Student: Which surface does this minibinder cover? The target is a small ubiquitin-like modifier from Monodopsidaceae.

Target sequence: MKKTNPLYHSSSSTLANQARTMATVKTDTTATEPKSESITLRVKDQTGEETMFKVKKTTKMEKVFASYAGRKGVNVDSLRFLLDGQRIEKHQTSAELELEDEDQIDVMLEQLGGC

Starting binder: PPSEGSFAYMAQSLLAESVMEKNPGASEKEQLEILLSESKSFLRKYRYLFDKEELRDYEEMIRGTEEVIKEL

Predicted structure:
């Protein structure tokens, strides 16, 4: 949708303030999982639309799948995710898949056409 | 910069982006109310994926959104 604002930045940055509020919850408490470096994943759907995810290397892919489904407003069970044409299983982690920053994941409908 | 890569942050920021894309003409308050509703629904559906720290962080983000709405 095209607006009179050619840049994607709102002058009112209301949701940017929400993101700023989320940043204040950063804590240095002892976590149950070891600290790990985060990476950015690109999830591309069948129309060519990409969604960016910032995840830890220890993150199970199920969390990525759920977040994507939430963003798209669909049931996560209706989707399958592929890395280099091979299906990713939800229990696998970014590290087990040897994912690197800006790696691409393809997403497809699990129940194509309602069959 | 903020702590990026956490499940709570990833989920909430993606929902926020979706709300902005789907409701570009909505007021600031309306967008936040939609985000609040969707954030609660996401937590209800996917609670089993959150560890204790992620849940605390996510709930704090929800409360922060509620507080901003009250000021509007």

Tutor: It covers the target's helix from Glu62 to Arg71, the neighbouring strand at Phe53, and an N-terminal stretch including Leu15 and Met22. All structures and effects on binding here are computed predictions, not measurements.

Student: Take E21P/L35Q/E53A/E54P. Binder Glu21 and Glu54 form salt bridges with target Arg71 and Lys63. Binder Leu35 grazes the target, and Glu53 has no steady contact.

Tutor: This variant is expected to hurt badly, and no reliable pose emerges. Two prolines replace charge partners and probably disrupt their helices too.

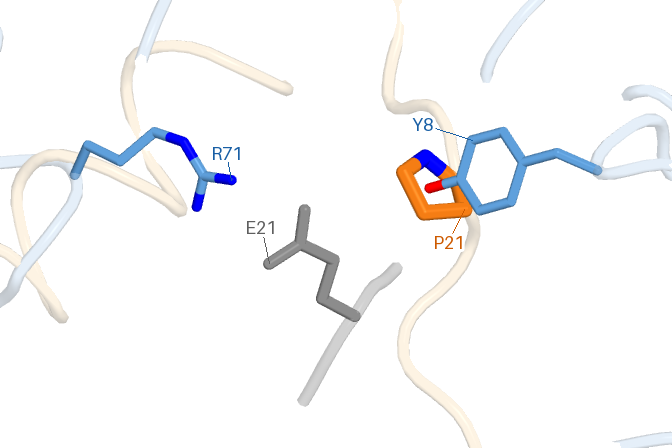
E21P overlaid on the earlier pose near target Tyr8 and Arg71, with the old side chain gray, the new one orange and target residues blue. Each close-up shows one of several predicted models, with close polar atoms joined by dashes; only those that persist from model to model count as bonds in the text.

Student: What about L14P/Y46L? Binder Leu14 rests against target Phe53, Ser67 and Arg71, and binder Tyr46 against target Ala66.

Tutor: Predicted binding weakens greatly, with no dependable placement. Proline lacks the backbone NH needed mid-helix, making it a suspect, though losing the tyrosine ring could also matter.

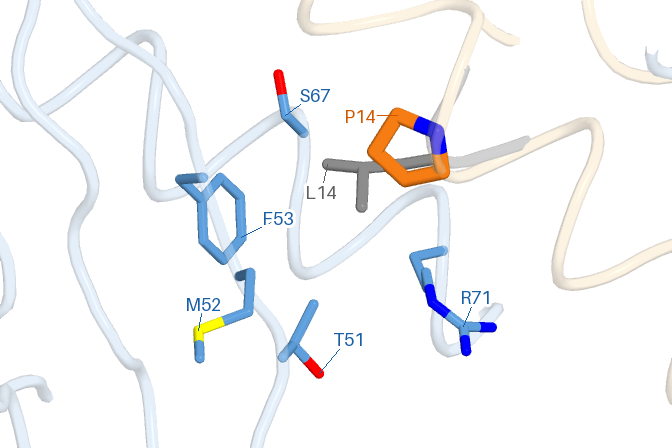
L14P overlaid on the earlier pose near target Phe53, Ser67 and Arg71.

Student: And P24Q/F42V? The binder's loop residue Pro24 has no steady contact, while its Phe42 covers target Ala66, Ser67 and Gly70.

Tutor: The pair is expected to hurt severely, leaving the pose uncertain. Those small target residues offer a flat patch that valine may be too short to cover.

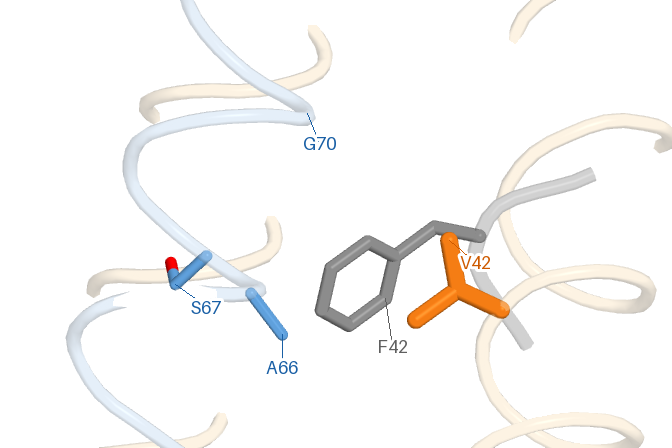
F42V beside target Ala66, Ser67 and Gly70.

Student: How about G5D/M20R? Binder Gly5, in a loop, skims the target around Ser38 and Lys54 to Lys56. Binder Met20 touches target Leu15.

Tutor: This is predicted to strengthen binding and becomes the running best. The pose shifts, and binder Asp5 hydrogen-bonds to target Ser38 and nestles against Lys54, Val55 and Lys56. Binder Arg20 has no steady contact. An acid plausibly suits that lysine-rich strand, but neither mutation is tested alone.

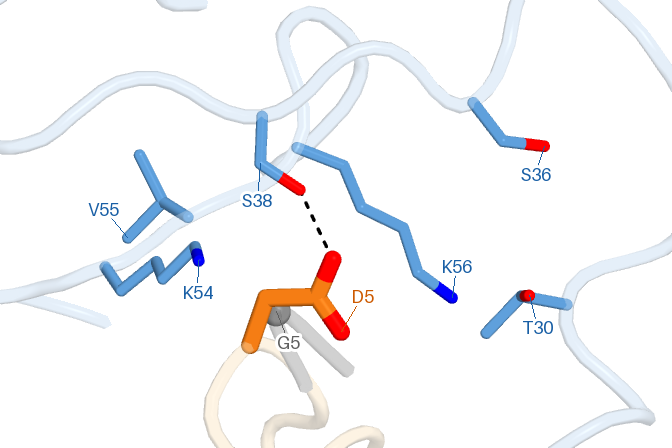
G5D beside target Ser38, Lys54, Val55 and Lys56.

Student: Then E4Q/A11E/L15S/L35A? Binder Glu4 pairs with target Lys54, and binder Ala11 grazes target Ser67. The binder's Leu15 and Leu35 touch target Gly70 and Leu15, respectively.

Tutor: Binding is predicted to weaken sharply, without a trustworthy pose. Removing two leucines likely costs hydrophobic packing, and glutamate may crowd the alanine's site.

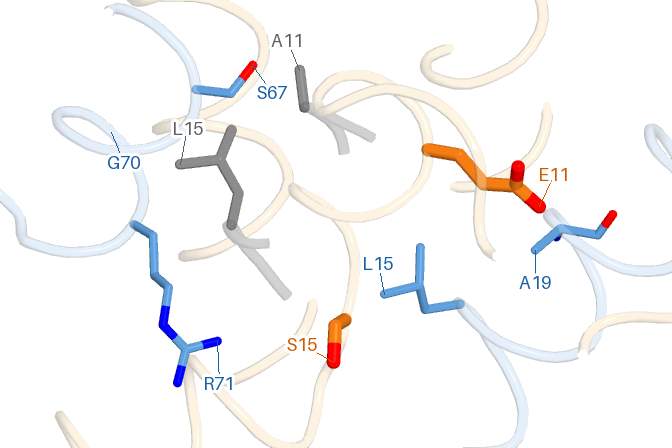
A11E/L15S overlaid on the earlier pose near target Ser67, Gly70 and Arg71.

Student: What does E4R/F7K do? Binder Glu4 has that salt bridge to target Lys54, and binder Phe7 leans on target Lys63.

Tutor: It is expected to hurt a great deal, and the binder finds no convincing position. Both mutations put positive charge beside target lysines, which suggests repulsion.

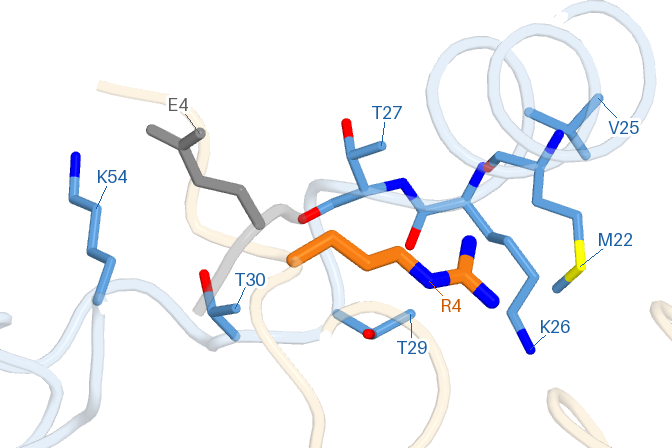
E4R overlaid on the earlier pose near target Lys26 and Lys54.

Student: Consider P2I/L15K. Binder Pro2 brushes target Ala23, and binder Leu15 sits on target Gly70.

Tutor: That is predicted to weaken binding. In a shifted pose, binder Ile2 grazes target Lys26, and binder Lys15 hydrogen-bonds to the backbone of target Gly70. The new bond may not repay the leucine's lost packing.

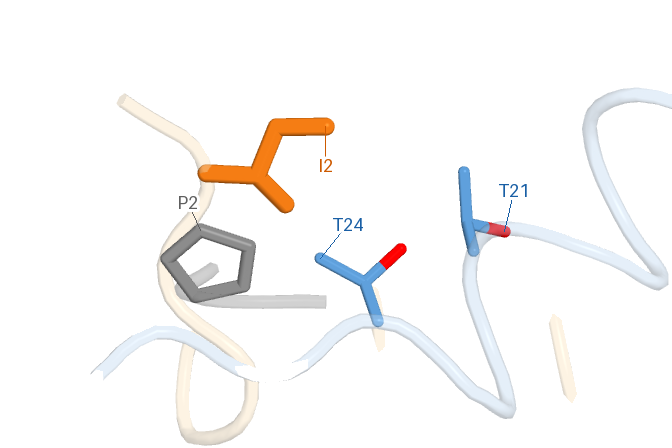
P2I near target Thr21 and Thr24, with the old binder overlaid on the new pose.

Student: And A16S/E54Q? Binder Ala16 touches target Leu15, and binder Glu54 pairs with target Lys63.

Tutor: These are expected to hurt. Binder Ser16 loses steady contact, and Gln54 hydrogen-bonds to target Lys63. The pose moves, separating binder Asp5 from target Val55 and binder Met10 from target Ser67. Giving up both a nonpolar contact and a charge pair could explain it.

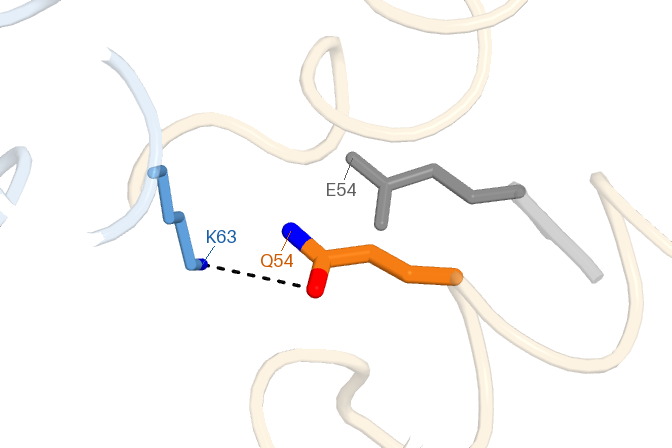
E54Q beside target Lys63.

Student: What about A16M/S18R? Binder Ala16 again starts against target Leu15. Binder Ser18 touches target Arg71 and hydrogen-bonds to its backbone.

Tutor: This variant is expected to help and takes over as the running best. With a shift in pose, binder Met16 reaches target Leu15, Gln18 and Met22, and binder Gln12 also meets Met22. Binder Arg18 bonds to the backbones of target Arg71 and Lys72. Methionine probably fills a nonpolar gap, while arginine suits the free carbonyls at a helix end.

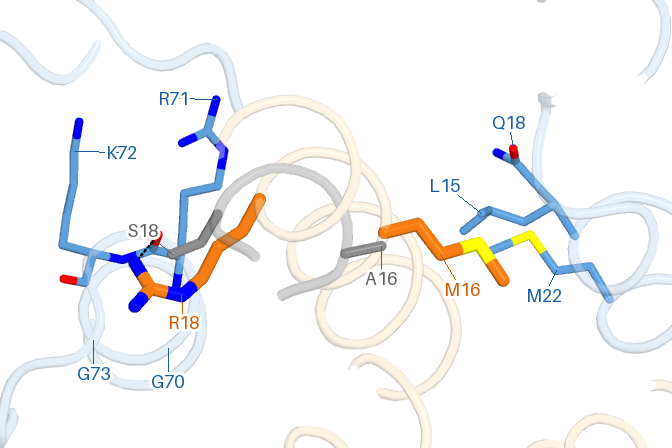
A16M/S18R near target Leu15, Gln18, Met22, Arg71 and Lys72.

Student: Suppose we take E4Y/R18G/G64A/V68A. Binder Glu4 pairs with target Lys54, and binder Arg18 makes those backbone bonds. In the binder's third helix, Gly64 has no steady contact and Val68 grazes target Ala16 and Arg20.

Tutor: Weaker binding is predicted. Binder Tyr4 lies against target Lys54 without a salt bridge, binder Gly18 only skims target Arg71, and neither new alanine makes steady contact. The shifted pose also brings binder Glu21 near target Glu49. Lost polar bonds and repulsion may both contribute.

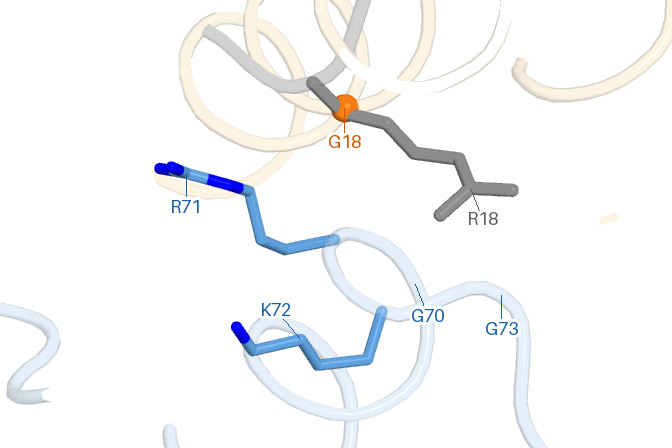
R18G near target Gly70, Arg71, Lys72 and Gly73.

Student: And S13N/R18G? Binder Ser13 brushes target Met22, while binder Arg18 holds the backbone of target Arg71 and Lys72.

Tutor: This too is expected to hurt. Binder Asn13 still only brushes target Met22, and binder Gly18 loses the hydrogen bonds. Their loss may matter in this design, although both new residues are also poor helix formers.

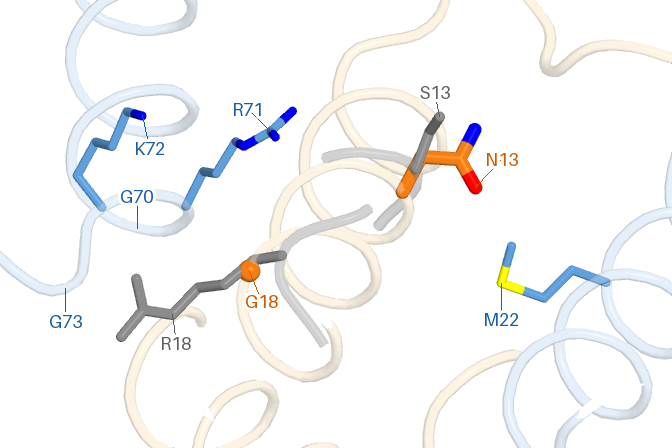
S13N/R18G near target Met22, Arg71 and Lys72.

Student: How does E4S/R20M fare? Binder Glu4 pairs with target Lys54, and binder Arg20 now touches target Leu15.

Tutor: Predicted binding is essentially unchanged. The pose shifts, and binder Met16 leaves target Gln18. Binder Ser4 hydrogen-bonds to target Lys54, and binder Met20 keeps the Leu15 contact, so each seems an adequate substitute.

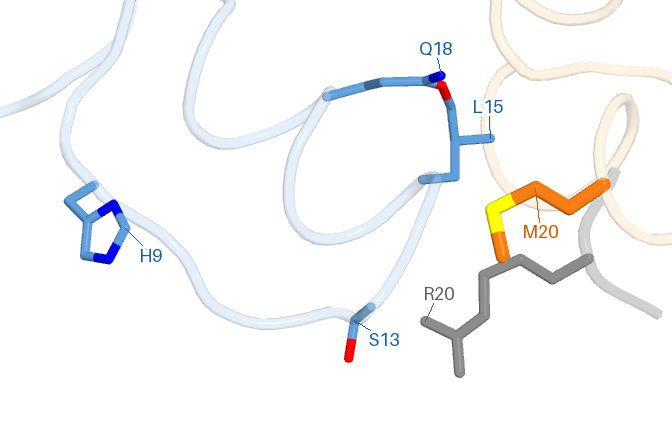
R20M near target Leu15 and Gln18.

Student: Try P1S/D5I. Binder Pro1 skims target Val25 and Lys26, and binder Asp5 lies against target Ser38 and Lys54 to Lys56.

Tutor: It is expected to make little difference. Binder Ser1 has no steady contact, and Ile5 keeps only target Lys54. Binder Arg18 gains target Gly73, while binder Arg20 leaves target Leu15. The acid at position 5 is apparently dispensable here.

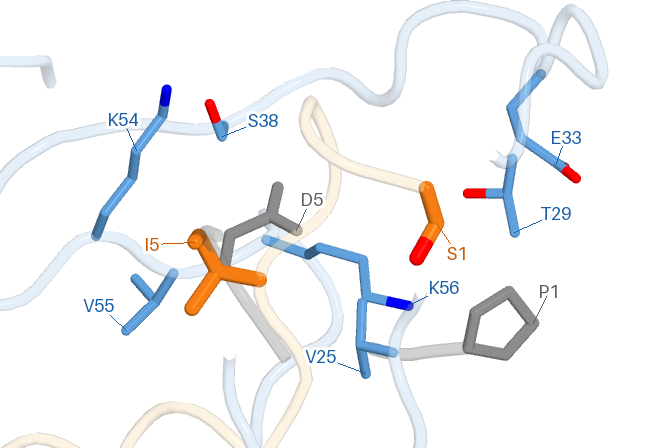
P1S/D5I near target Val25, Ser38, Lys54 and Lys56.

Student: What of R20Q/F42H? Binder Arg20 touches target Leu15, and binder Phe42 covers target Ala66 and Ser67.

Tutor: The pair is predicted to weaken binding greatly. Binder Gln20 loses steady contact, and His42 scarcely reaches the patch. As the pose shifts, binder Asp5, Met10 and Gln12 each lose a contact. Together with the valine variant, this suggests position 42 needs a large nonpolar side chain, though both had companion mutations.

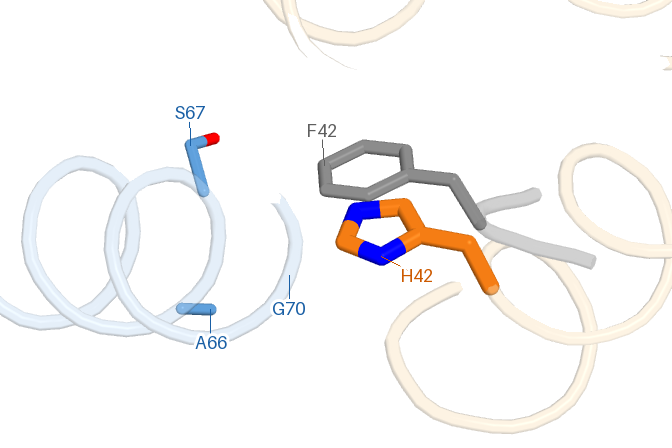
F42H beside target Ala66, Ser67 and Gly70.

Student: And E4D/E28V? Binder Glu4 pairs with target Lys54, and binder Glu28 hydrogen-bonds to the backbone of target Ala16.

Tutor: They are expected neither to help nor to hurt. In a shifted pose, binder Asp4 keeps the salt bridge and Val28 just grazes target Thr14. Binder Arg18 gains target Gly73, while binder Glu21 approaches target Glu49. The lost hydrogen bond seems to matter little.

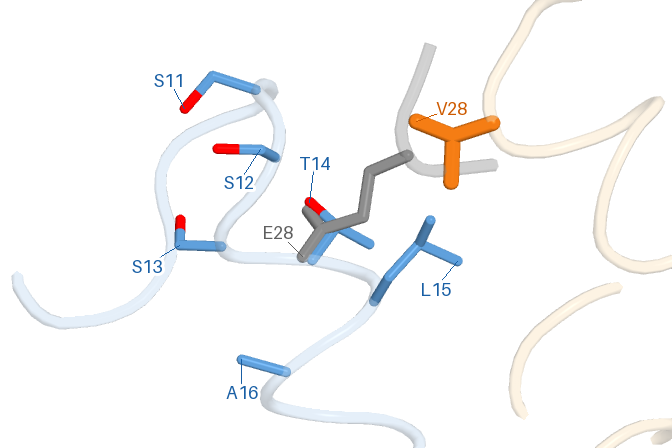
E28V near target Thr14, Leu15 and Ala16.

Student: Now P1S/E4D/L14A/M61Y. Binder Pro1 skims target Val25 and Lys26, binder Glu4 pairs with target Lys54, and binder Leu14 touches target Phe53, Ser67 and Arg71. Binder Met61 currently has no steady contact.

Tutor: The variant is predicted to strengthen binding, so it becomes the running best. Binder Ser1 grazes target Lys26, Asp4 keeps its salt bridge, Ala14 retains only target Arg71, and Tyr61 reaches target Met22. Binder Met10 gains target Val64, and binder Arg18 settles against target Lys72 and Gly73.

P1S and E4D each appeared in neutral variants, which points toward the other two mutations without separating them. Alanine may let the helix sit closer, while the tyrosine ring suits a methionine partner.

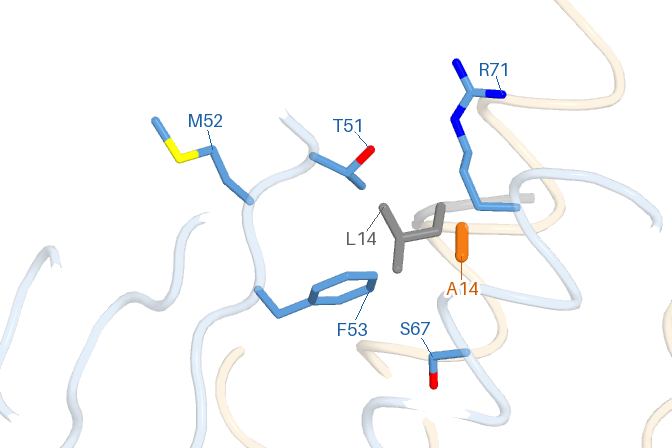
L14A near target Phe53, Ser67 and Arg71.

Student: What about R18G/K45Q? Binder Arg18 lies along target Arg71 to Gly73, bonding to the Lys72 backbone. Binder Lys45 brushes target Asn75.

Tutor: Predicted binding stays about level. Binder Gly18 only grazes target Arg71, binder Gln45 has no steady contact, and binder Ala14 trades target Arg71 for Ser67. The contacts don't clearly explain why R18G is tolerated here, but the arginine's value seems to depend on its surroundings.

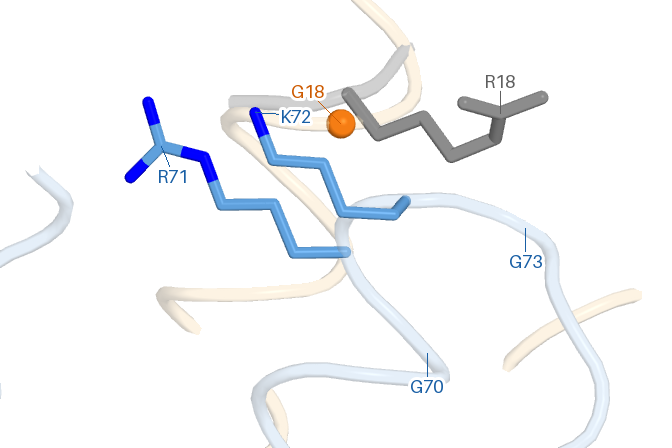
R18G beside target Arg71, Lys72 and Gly73.

Student: And M10I/A11P/A14L/Y61I? Binder Met10 touches target Phe53, Val55, Lys63, Val64 and Ser67. The binder's Ala11 grazes target Ser67, its Ala14 meets Arg71, and its Tyr61 meets Met22.

Tutor: This is expected to hurt substantially, and the binder adopts a different pose. Its Ile10, Pro11 and Ile61 have no steady contact, while Leu14 touches target Arg71. Proline probably distorts the first helix, and branched isoleucine may not reach where methionine did.

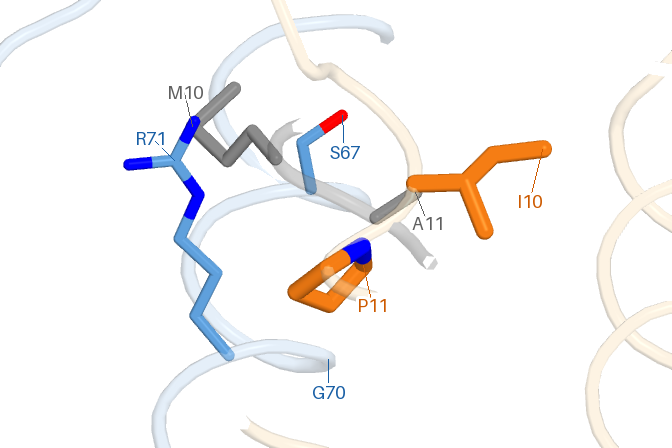
M10I/A11P near target Ser67, Gly70 and Arg71, with the old binder overlaid on the new pose.

Student: Which design is best overall?

Tutor: The one carrying P1S/E4D/G5D/L14A/A16M/S18R/M20R/M61Y, which is predicted to bind far more strongly than the start.

Final binder: SPSDDSFAYMAQSALMERVREKNPGASEKEQLEILLSESKSFLRKYRYLFDKEELRDYEEYIRGTEEVIKEL

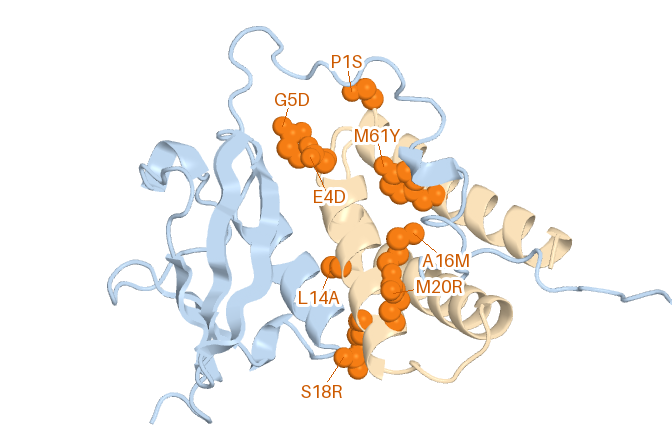
The whole final complex, with the target pale blue, the binder pale orange and side chains that differ from the start as orange spheres.

Student: So what does this target want from a binder?

Tutor: The predictions favor a nonpolar centre, with binder Met10 between the target's strand and helix, Phe42 over target Ala66 and Ser67, and Leu15 on target Gly70. Alanine suffices at binder position 14. Larger side chains, like binder Met16 and Tyr61, appear to suit target Met22.

Around that centre, they favor binder acids facing basic target residues: Glu54 at Lys63, and Glu17 and Glu21 at Arg71. Binder Asp4 and Asp5 suit target Lys54 and Lys56 but seem replaceable, and binder Arg18 appears useful only in some settings.

They disfavor prolines within the binder's helices, positive charges facing target lysines, and smaller or more polar residues at binder position 42. Because every variant combines mutations, each of these preferences is an inference.